Substitutions in a helical minibinder against a Roadblock/LAMTOR2 domain-containing protein

The site addressed here poses a mixed chemical problem: a greasy strip of valine, leucine and methionine side chains is bordered by many acidic residues, with a few basic ones among them. A binder must cover the strip while placing charge correctly around it. The target is a Roadblock/LAMTOR2 domain-containing protein from a hydrothermal vent metagenome, and the binder is an 88-residue helical minibinder. The structures were modelled, and each change in binding was likewise a prediction, not a measurement.

Target sequence: MVDISLFDEIAKVNGYMGAVLSDYTGEVLVSDTGKIKKLDETSMHFNETFRTLHELTDSLGLGHMHTMDVKADNATVIMACSGMDARVHLHAFVIMSKNGSHALAKIALDNIITKSMKELSA

Starting binder sequence: NMRRRLGRLLLILLLFIASKMQSKSYEEYLSMPDEELKKEYMSYLEEFLKDKNLTPEERKEFEKMFMKYLKQRAKRREERREWRRERR

A model of the two together, with the target as the first chain:
Amino acid sequence: MVDISLFDEIAKVNGYMGAVLSDYTGEVLVSDTGKIKKLDETSMHFNETFRTLHELTDSLGLGHMHTMDVKADNATVIMACSGMDARVHLHAFVIMSKNGSHALAKIALDNIITKSMKELSA
Amino acid sequence: NMRRRLGRLLLILLLFIASKMQSKSYEEYLSMPDEELKKEYMSYLEEFLKDKNLTPEERKEFEKMFMKYLKQRAKRREERREWRRERR
Repeated sequence: MVDISLFDEIAKVNGYMGAVLSDYTGEVLVSDTGKIKKLDETSMHFNETFRTLHELTDSLGLGHMHTMDVKADNATVIMACSGMDARVHLHAFVIMSKNGSHALAKIALDNIITKSMKELSA
Repeated sequence: NMRRRLGRLLLILLLFIASKMQSKSYEEYLSMPDEELKKEYMSYLEEFLKDKNLTPEERKEFEKMFMKYLKQRAKRREERREWRRERR
């Protein structure tokens, strides 16, 4: 199957519950369901929501949205994108427990996107 | 380990496909007939593999892995189209 080693670093972050890397359409490239049942099935809805917010911030003249946090009672979903200037437009997200290391998770998520771009250039 | 190496190669192929497909709008992507989309994916696979040094055995296994992935992708795309129809 697709090599999941891309997620090795983020999986070590305290509070990690699962992650997904997808393209602009929401098609999953790499996923680790971790502790989250149905993460693969639901990931496209997170991507749809993120894309809708991109369109909104663009239409309001705020510029292209790069990141989004969704804080729920028991977890936070952190989403990021590769940006408009990237060779390929990628979306990634991680689910973190409430008490996890969210700042480290954000850094690791950005690194997943950067590493993916390097793999494409190789 | 051949399976791990091919798994990494599959990731690179999926990124390559993403870079080729992003000129299409999301609506164009969702509306493509399944046969037309599969034809494009197979074309991208052939283009991608031209500069890879895969043995015939490695190529056969890689194509099998890709076809499994395409089946999953087609299923999710149809579920997406059904979900959008029910909302409308």

In the starting model, binder helix 1 ran along the greasy strip, with Leu10, Leu11, Leu14 and Leu15 against target Val2, Leu29, Val30 and Leu90. Binder Arg4 and Arg8 formed salt bridges with target Asp3 and Glu119. Helix 2 placed Tyr26 and Tyr29 near target Thr25, and helix 4 supplied arginines that faced target Asp23, Glu27 and Glu48. This design was the first running best.

The first mutant, Leu11Tyr/Arg76Trp, was predicted to be neutral, and the running best was kept. On helix 1, Tyr11 kept target Val30, lost Val2, and reached Ile4, Leu6, Ser116 and Glu119, with a hydrogen bond to Ser116. On helix 4, Trp76 gave up the salt bridge of Arg76 with target Glu27 but covered Val28, Asp40, Glu41 and Met44. The new aromatic contacts may have offset the lost charge pairing.

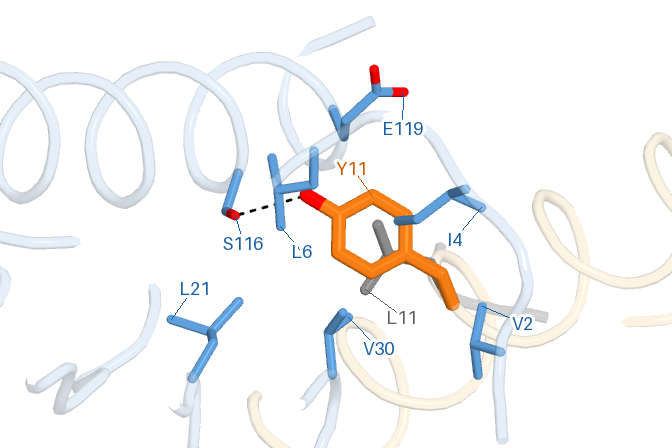
Close-up of Leu11Tyr, with the old side chain in gray, the new one in orange and target residues, including Val2, Leu6, Val30 and Ser116, in blue. Only one of the repeated predictions is pictured each time, with dashes for its possible hydrogen bonds; the text goes by what most predictions agree on, which may be fewer bonds.

Ile12Val/Leu15Ile, both on helix 1, was also predicted to be neutral against the running best, which stayed in place. Val12 touched target Glu119 a little more firmly than Ile12 had. Ile15 exchanged target Leu29 and Leu90 for Leu120 and kept Ser116. All four side chains are greasy and similar in size, which probably explains the small effect.

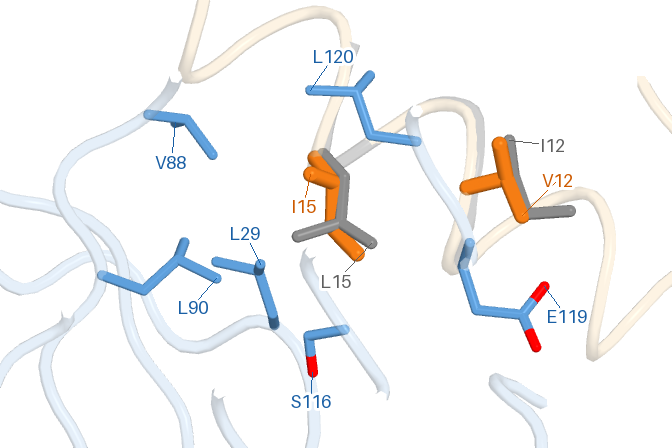
Close-up of Ile12Val and Leu15Ile, with target Leu29, Leu90, Ser116, Glu119 and Leu120.

The next mutant, Arg4Gln/Leu11Gly, was predicted to bind worse than the running best and was dropped. Gln4 had no lasting contact where Arg4 had paired with target Asp3, and Gly11 only grazed Val2, with Val30 lost. Removing a positive charge and a greasy side chain together plausibly weakened the end of helix 1, though the two effects cannot be separated.

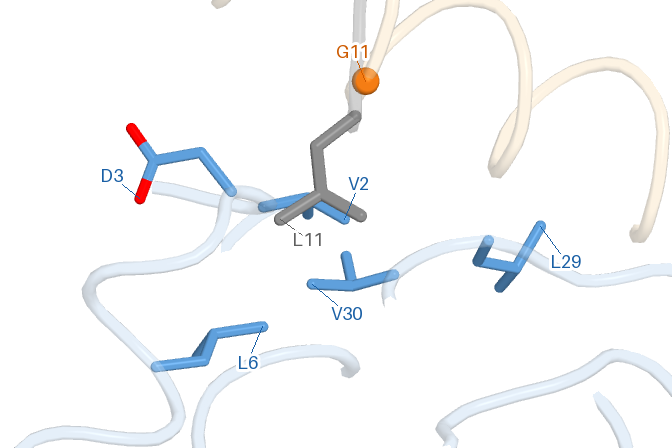
Close-up of Leu11Gly, with target Val2, Asp3, Leu6, Leu29 and Val30.

Ala18Met/Gln22Glu, toward the far end of helix 1, was predicted to be deleterious, so the running best did not change. Met18 gained target Asp23, Leu29, Val88 and Leu90, whereas Ala18 had hardly touched the target. Glu22 stayed against Tyr24 and kept its hydrogen bond to the backbone of His89, but lost the one to the backbone of Arg87. The salt bridge of binder Arg73 with target Glu27 also disappeared. Added greasy contact evidently did not make up for these losses.

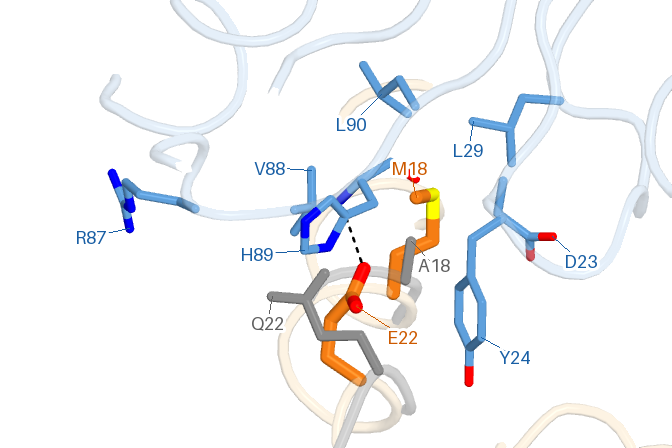
Close-up of Ala18Met and Gln22Glu, with target Asp23, Tyr24, Arg87, Val88 and His89.

With Leu11Ile/Ser25Asp, the mutant was predicted to bind more weakly than the running best, which was retained. Ile11 still lay against target Val2 and Val30, and Asp25, in the loop after helix 1, brushed Tyr24 just as Ser25 had. Contacts of binder Gly7, Leu10 and Met65 with the target's first residues were lost, but nothing at the two substituted positions accounts for the result.

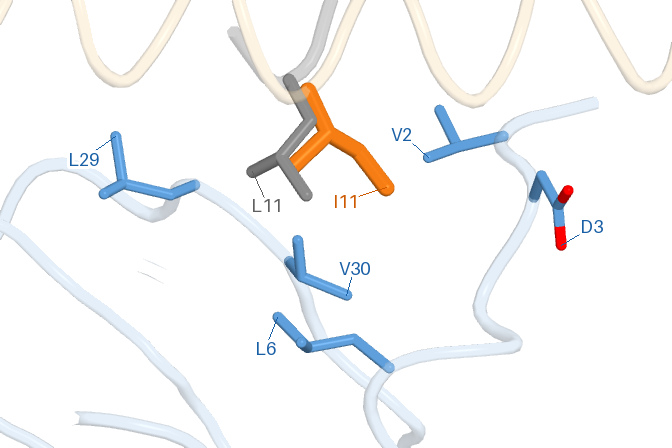
Close-up of Leu11Ile, with target Val2, Asp3, Leu6, Leu29 and Val30.

Arg8Ile/Tyr26Trp was predicted to bind worse, and the running best stood. On helix 1, Ile8 lay against target Asp3, and the salt bridge of Arg8 with Glu119 was gone. On helix 2, Trp26 kept target Thr25 and Arg51 and touched Glu48, but without the hydrogen bond that Tyr26 had made to it. Both substitutions removed a polar interaction with an acidic residue, a likely but unproven cause.

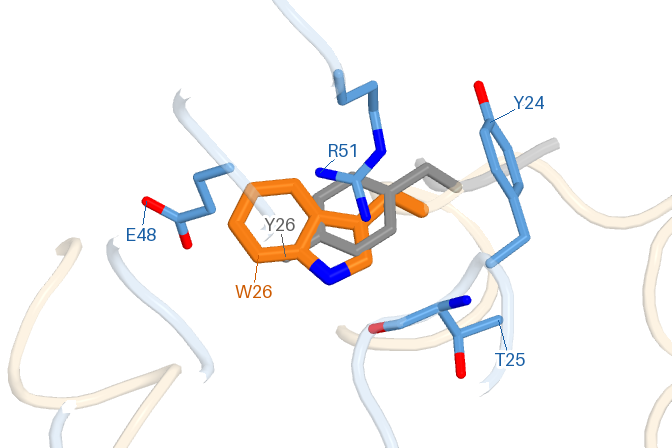
Close-up of Tyr26Trp, with target Tyr24, Thr25, Glu48 and Arg51.

Phe16Tyr/Lys24Arg was predicted to be neutral, leaving the running best as it was. Residue 16 on helix 1 only skimmed target Leu120 in either form. In the loop after helix 1, residue 24 used its backbone to hydrogen-bond target Tyr24 before and after. That contact does not depend on the side chain, and the positive charge was kept as well.

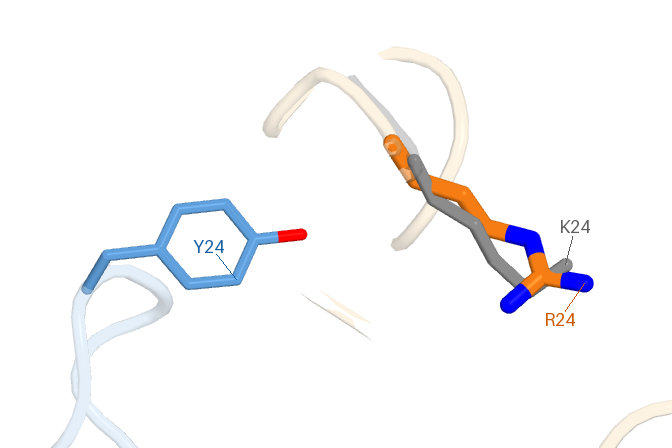
Close-up of Lys24Arg, with target Tyr24.

Arg8Lys/Ser19Tyr, two substitutions on helix 1, was predicted to bind better and became the running best. Lys8 lay against target Asp3 in place of the salt bridge of Arg8 with Glu119. Ser19 had touched only target Val88, whereas Tyr19 covered both Arg87 and Val88. The larger aromatic surface may have helped, but the pair was tested only together.

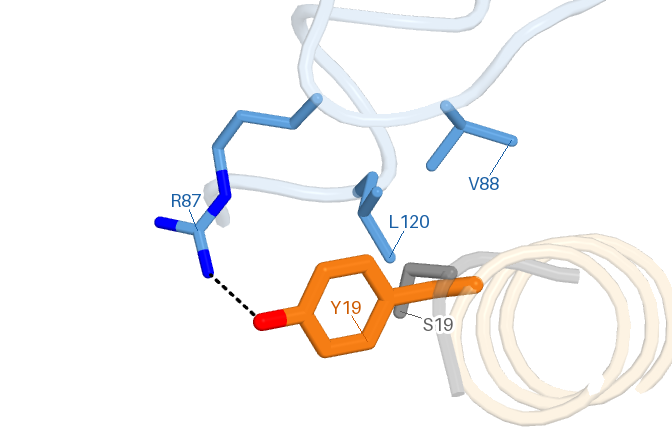
Close-up of Ser19Tyr, with target Arg87, Val88 and Leu120.

Made on that new background, Leu11Arg/Ile12Arg was predicted to be beneficial and was carried forward as the running best. Leu11 had been touching target Val2; Arg11 kept it, added Leu6 and Val30, formed salt bridges with Asp3 and Glu119, and hydrogen-bonded the backbone of Asp3. Ile12 had only brushed Glu119, while Arg12 hydrogen-bonded the backbone of Ala122. Positive charge beside two acidic residues is a plausible reason for the gain.

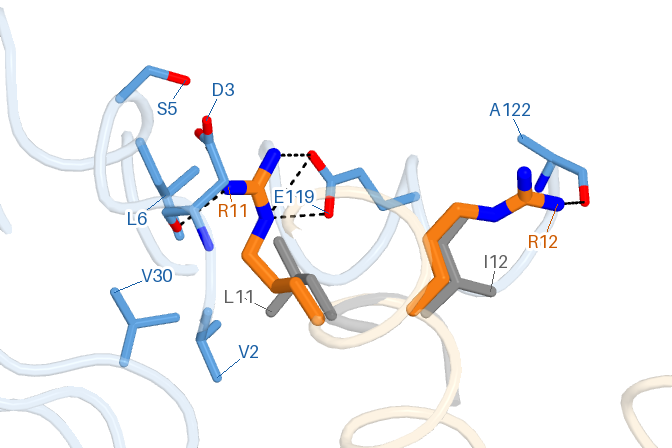
Close-up of Leu11Arg and Ile12Arg, with target Val2, Asp3, Leu6, Val30, Glu119 and Ala122.

Leu14Met/Tyr26Trp was predicted to bind much worse than the running best and was rejected. Met14, on helix 1, kept target Leu29 and added Val2. Trp26 touched the same three residues as Tyr26: Thr25, Glu48 and Arg51. Apart from the loss of a contact between binder Lys68 and target Met1, little had changed, so the contacts do not explain so large a drop.

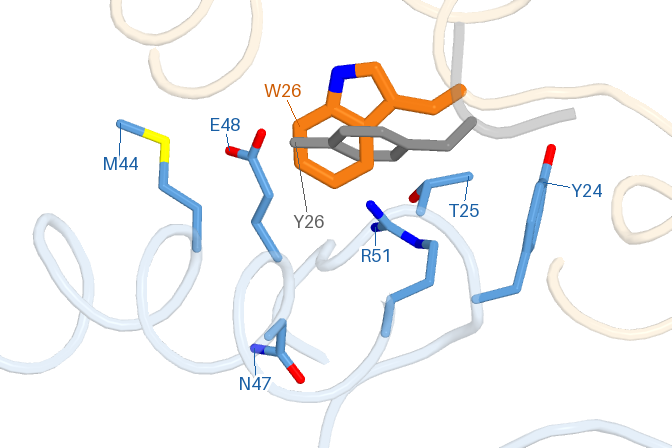
Close-up of Tyr26Trp, with target Thr25, Met44, Asn47, Glu48 and Arg51.

Tyr29Asn/Arg80Phe was predicted to bind more tightly and became the running best. On helix 2, Asn29 kept target Thr25 but lost contact and a hydrogen bond with Glu27. On helix 4, Phe80 stayed against Met44, His45 and Glu48, while the salt bridge of Arg80 with Glu48 and its hydrogen bond to His45 were lost. An aromatic ring beside methionine and histidine may be worth more here than those polar links.

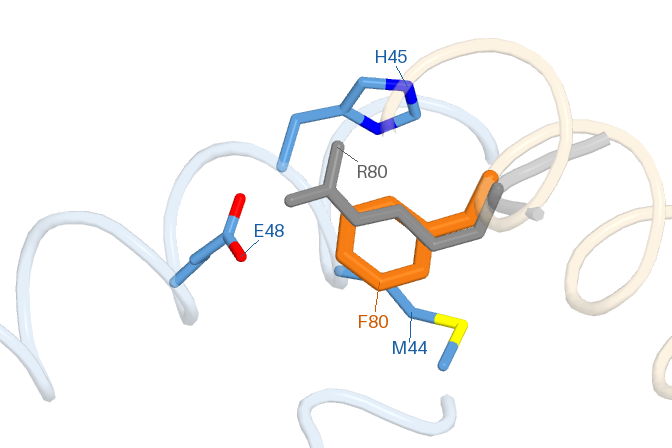
Close-up of Arg80Phe, with target Met44, His45 and Glu48.

Tyr26Lys/Asn29Tyr, both on helix 2, was predicted to be neutral, and the running best held. Lys26 gained a salt bridge with target Glu48 and hydrogen bonds to Asn47 and the backbone of Thr25, but its charge sat close to that of Arg51. Tyr29 regained contact and a hydrogen bond with Glu27. Attraction to Glu48 and repulsion from Arg51 may roughly have cancelled.

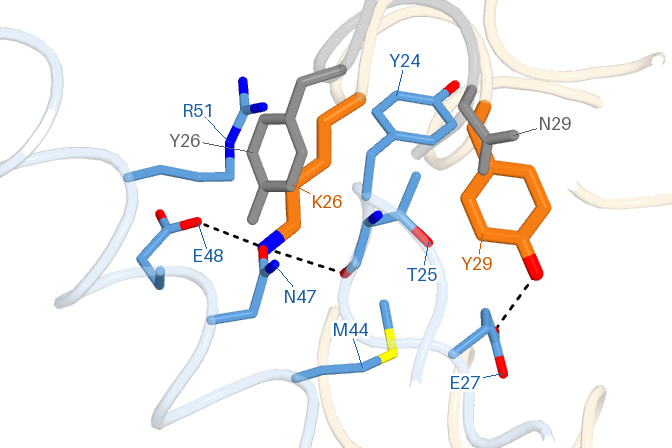
Close-up of Tyr26Lys and Asn29Tyr, with target Thr25, Glu27, Asn47, Glu48 and Arg51.

Leu13Ala/Tyr26Lys was again predicted to be neutral, so nothing was carried forward. Residue 13, on helix 1, had no lasting target contact as either leucine or alanine. Lys26 once more paired with target Glu48 and hydrogen-bonded Asn47 while sitting near the like charge of Arg51, which fits the same balance.

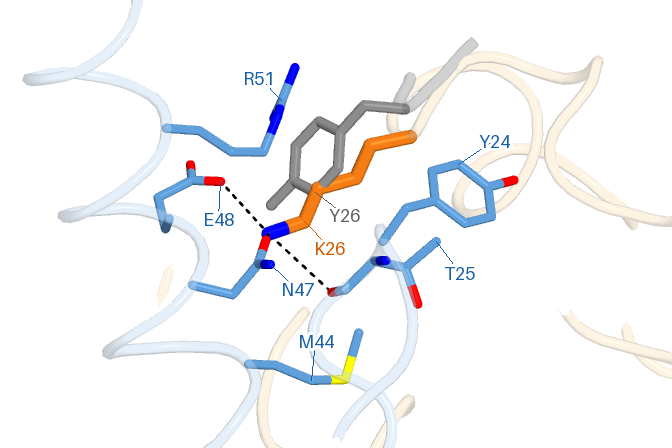
Close-up of Tyr26Lys, with target Thr25, Asn47, Glu48 and Arg51.

Arg4Lys/Lys24Met was predicted to make no real difference, and the running best remained. Lys4, near the start of helix 1, grazed target Asp3 as Arg4 did in this background, with the same charge. Met24 kept the backbone hydrogen bond to Tyr24, which suggests that the side chain in this loop matters little.

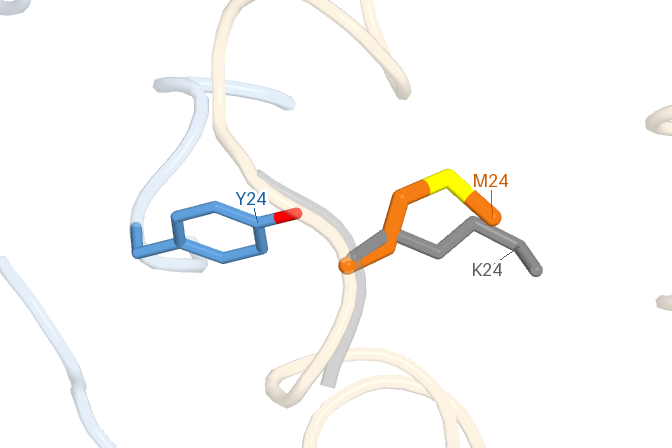
Close-up of Lys24Met, with target Tyr24.

Asn29Tyr/Lys68Glu was predicted to be neutral as well, and was not adopted. On helix 2, Tyr29 added target Glu27 and Met44 to Thr25 and hydrogen-bonded Glu27. On helix 4, residue 68 had no lasting target contact in either form. The salt bridge of binder Arg77 with Glu27 was lost, which may have offset what the tyrosine gained.

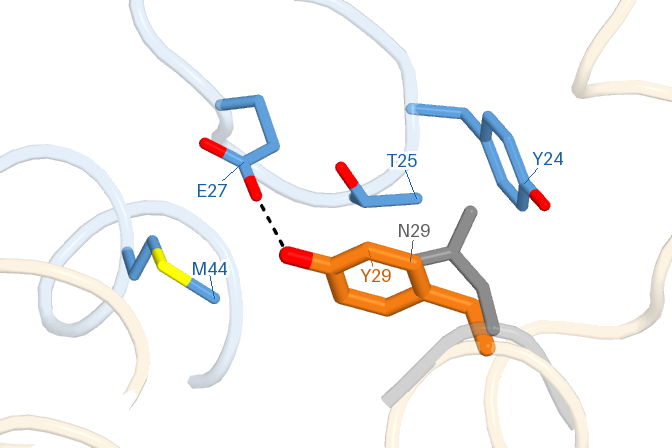
Close-up of Asn29Tyr, with target Tyr24, Thr25, Glu27 and Met44.

Asn29Asp/Phe80Asp was predicted to bind far worse than the running best and was discarded. Asp29 still touched target Thr25. Asp80 kept only Met44, having lost His45 and Glu48. Replacing an aromatic ring with a negative charge near acidic Glu48 is a likely contributor, although Asn29Asp changed at the same time.

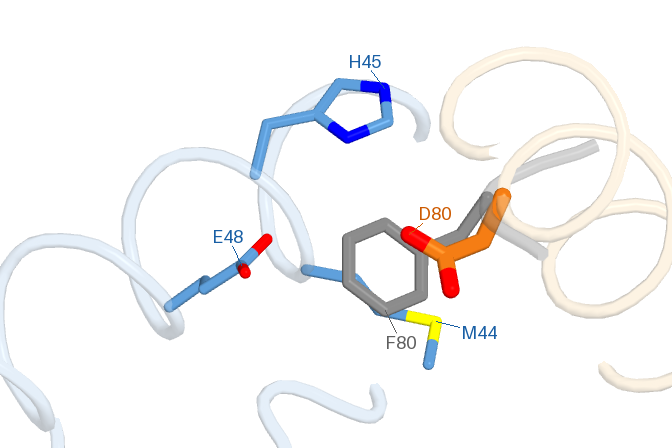
Close-up of Phe80Asp, with target Met44, His45 and Glu48.

The overall best was therefore the Tyr29Asn/Arg80Phe mutant, which also carried Arg8Lys, Ser19Tyr, Leu11Arg and Ile12Arg. It was predicted to bind far better than the starting design.

Final binder sequence: NMRRRLGKLLRRLLLFIAYKMQSKSYEENLSMPDEELKKEYMSYLEEFLKDKNLTPEERKEFEKMFMKYLKQRAKRREEFREWRRERR

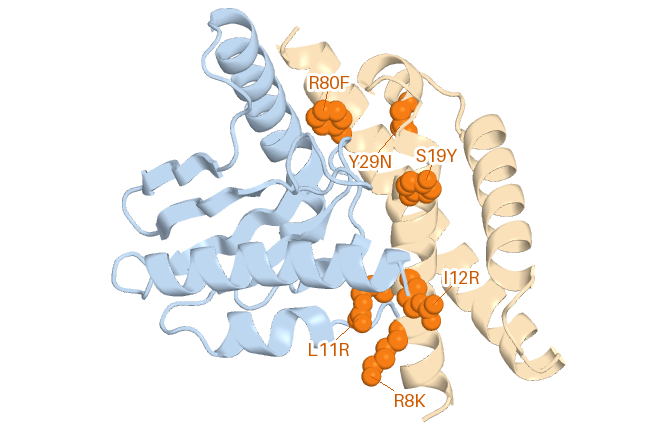
The whole final complex, with the target in pale blue, the binder in pale orange and the side chains that differ from the start shown as orange spheres.

For this target, the predictions favored a helix 1 that combines greasy and basic side chains. Leu10, Leu14 and Leu15 lay against target Val2, Leu29 and Leu90, while Arg11 reached both the greasy strip and the acidic Asp3 and Glu119. At position 11, arginine appeared in a better mutant, tyrosine in a neutral one, and glycine and isoleucine in worse ones, always with a second substitution. Lysine at position 8, arginine at 12 and tyrosine at 19 also came with gains, but none was tested alone.

On helix 4, position 80 favored a large aromatic side chain against target Met44, His45 and Glu48; aspartate there accompanied a large loss. Nearby, Arg73, Arg76, Arg77 and Arg84 supplied positive charge to target Glu27, Asp40 and Glu48. On helix 2, position 26 accepted tyrosine or lysine, whereas tryptophan appeared in two losing mutants, and position 29 accepted asparagine or tyrosine. Position 24 tolerated lysine, arginine or methionine, since its contact came from the backbone.

The predictions advise against adding negative charge beside the target's acidic residues, stripping side chains from the middle of helix 1, and replacing Gln22, which hydrogen-bonds the backbone of target Arg87 and His89. Each of these cautions rests on paired substitutions, so each remains an inference.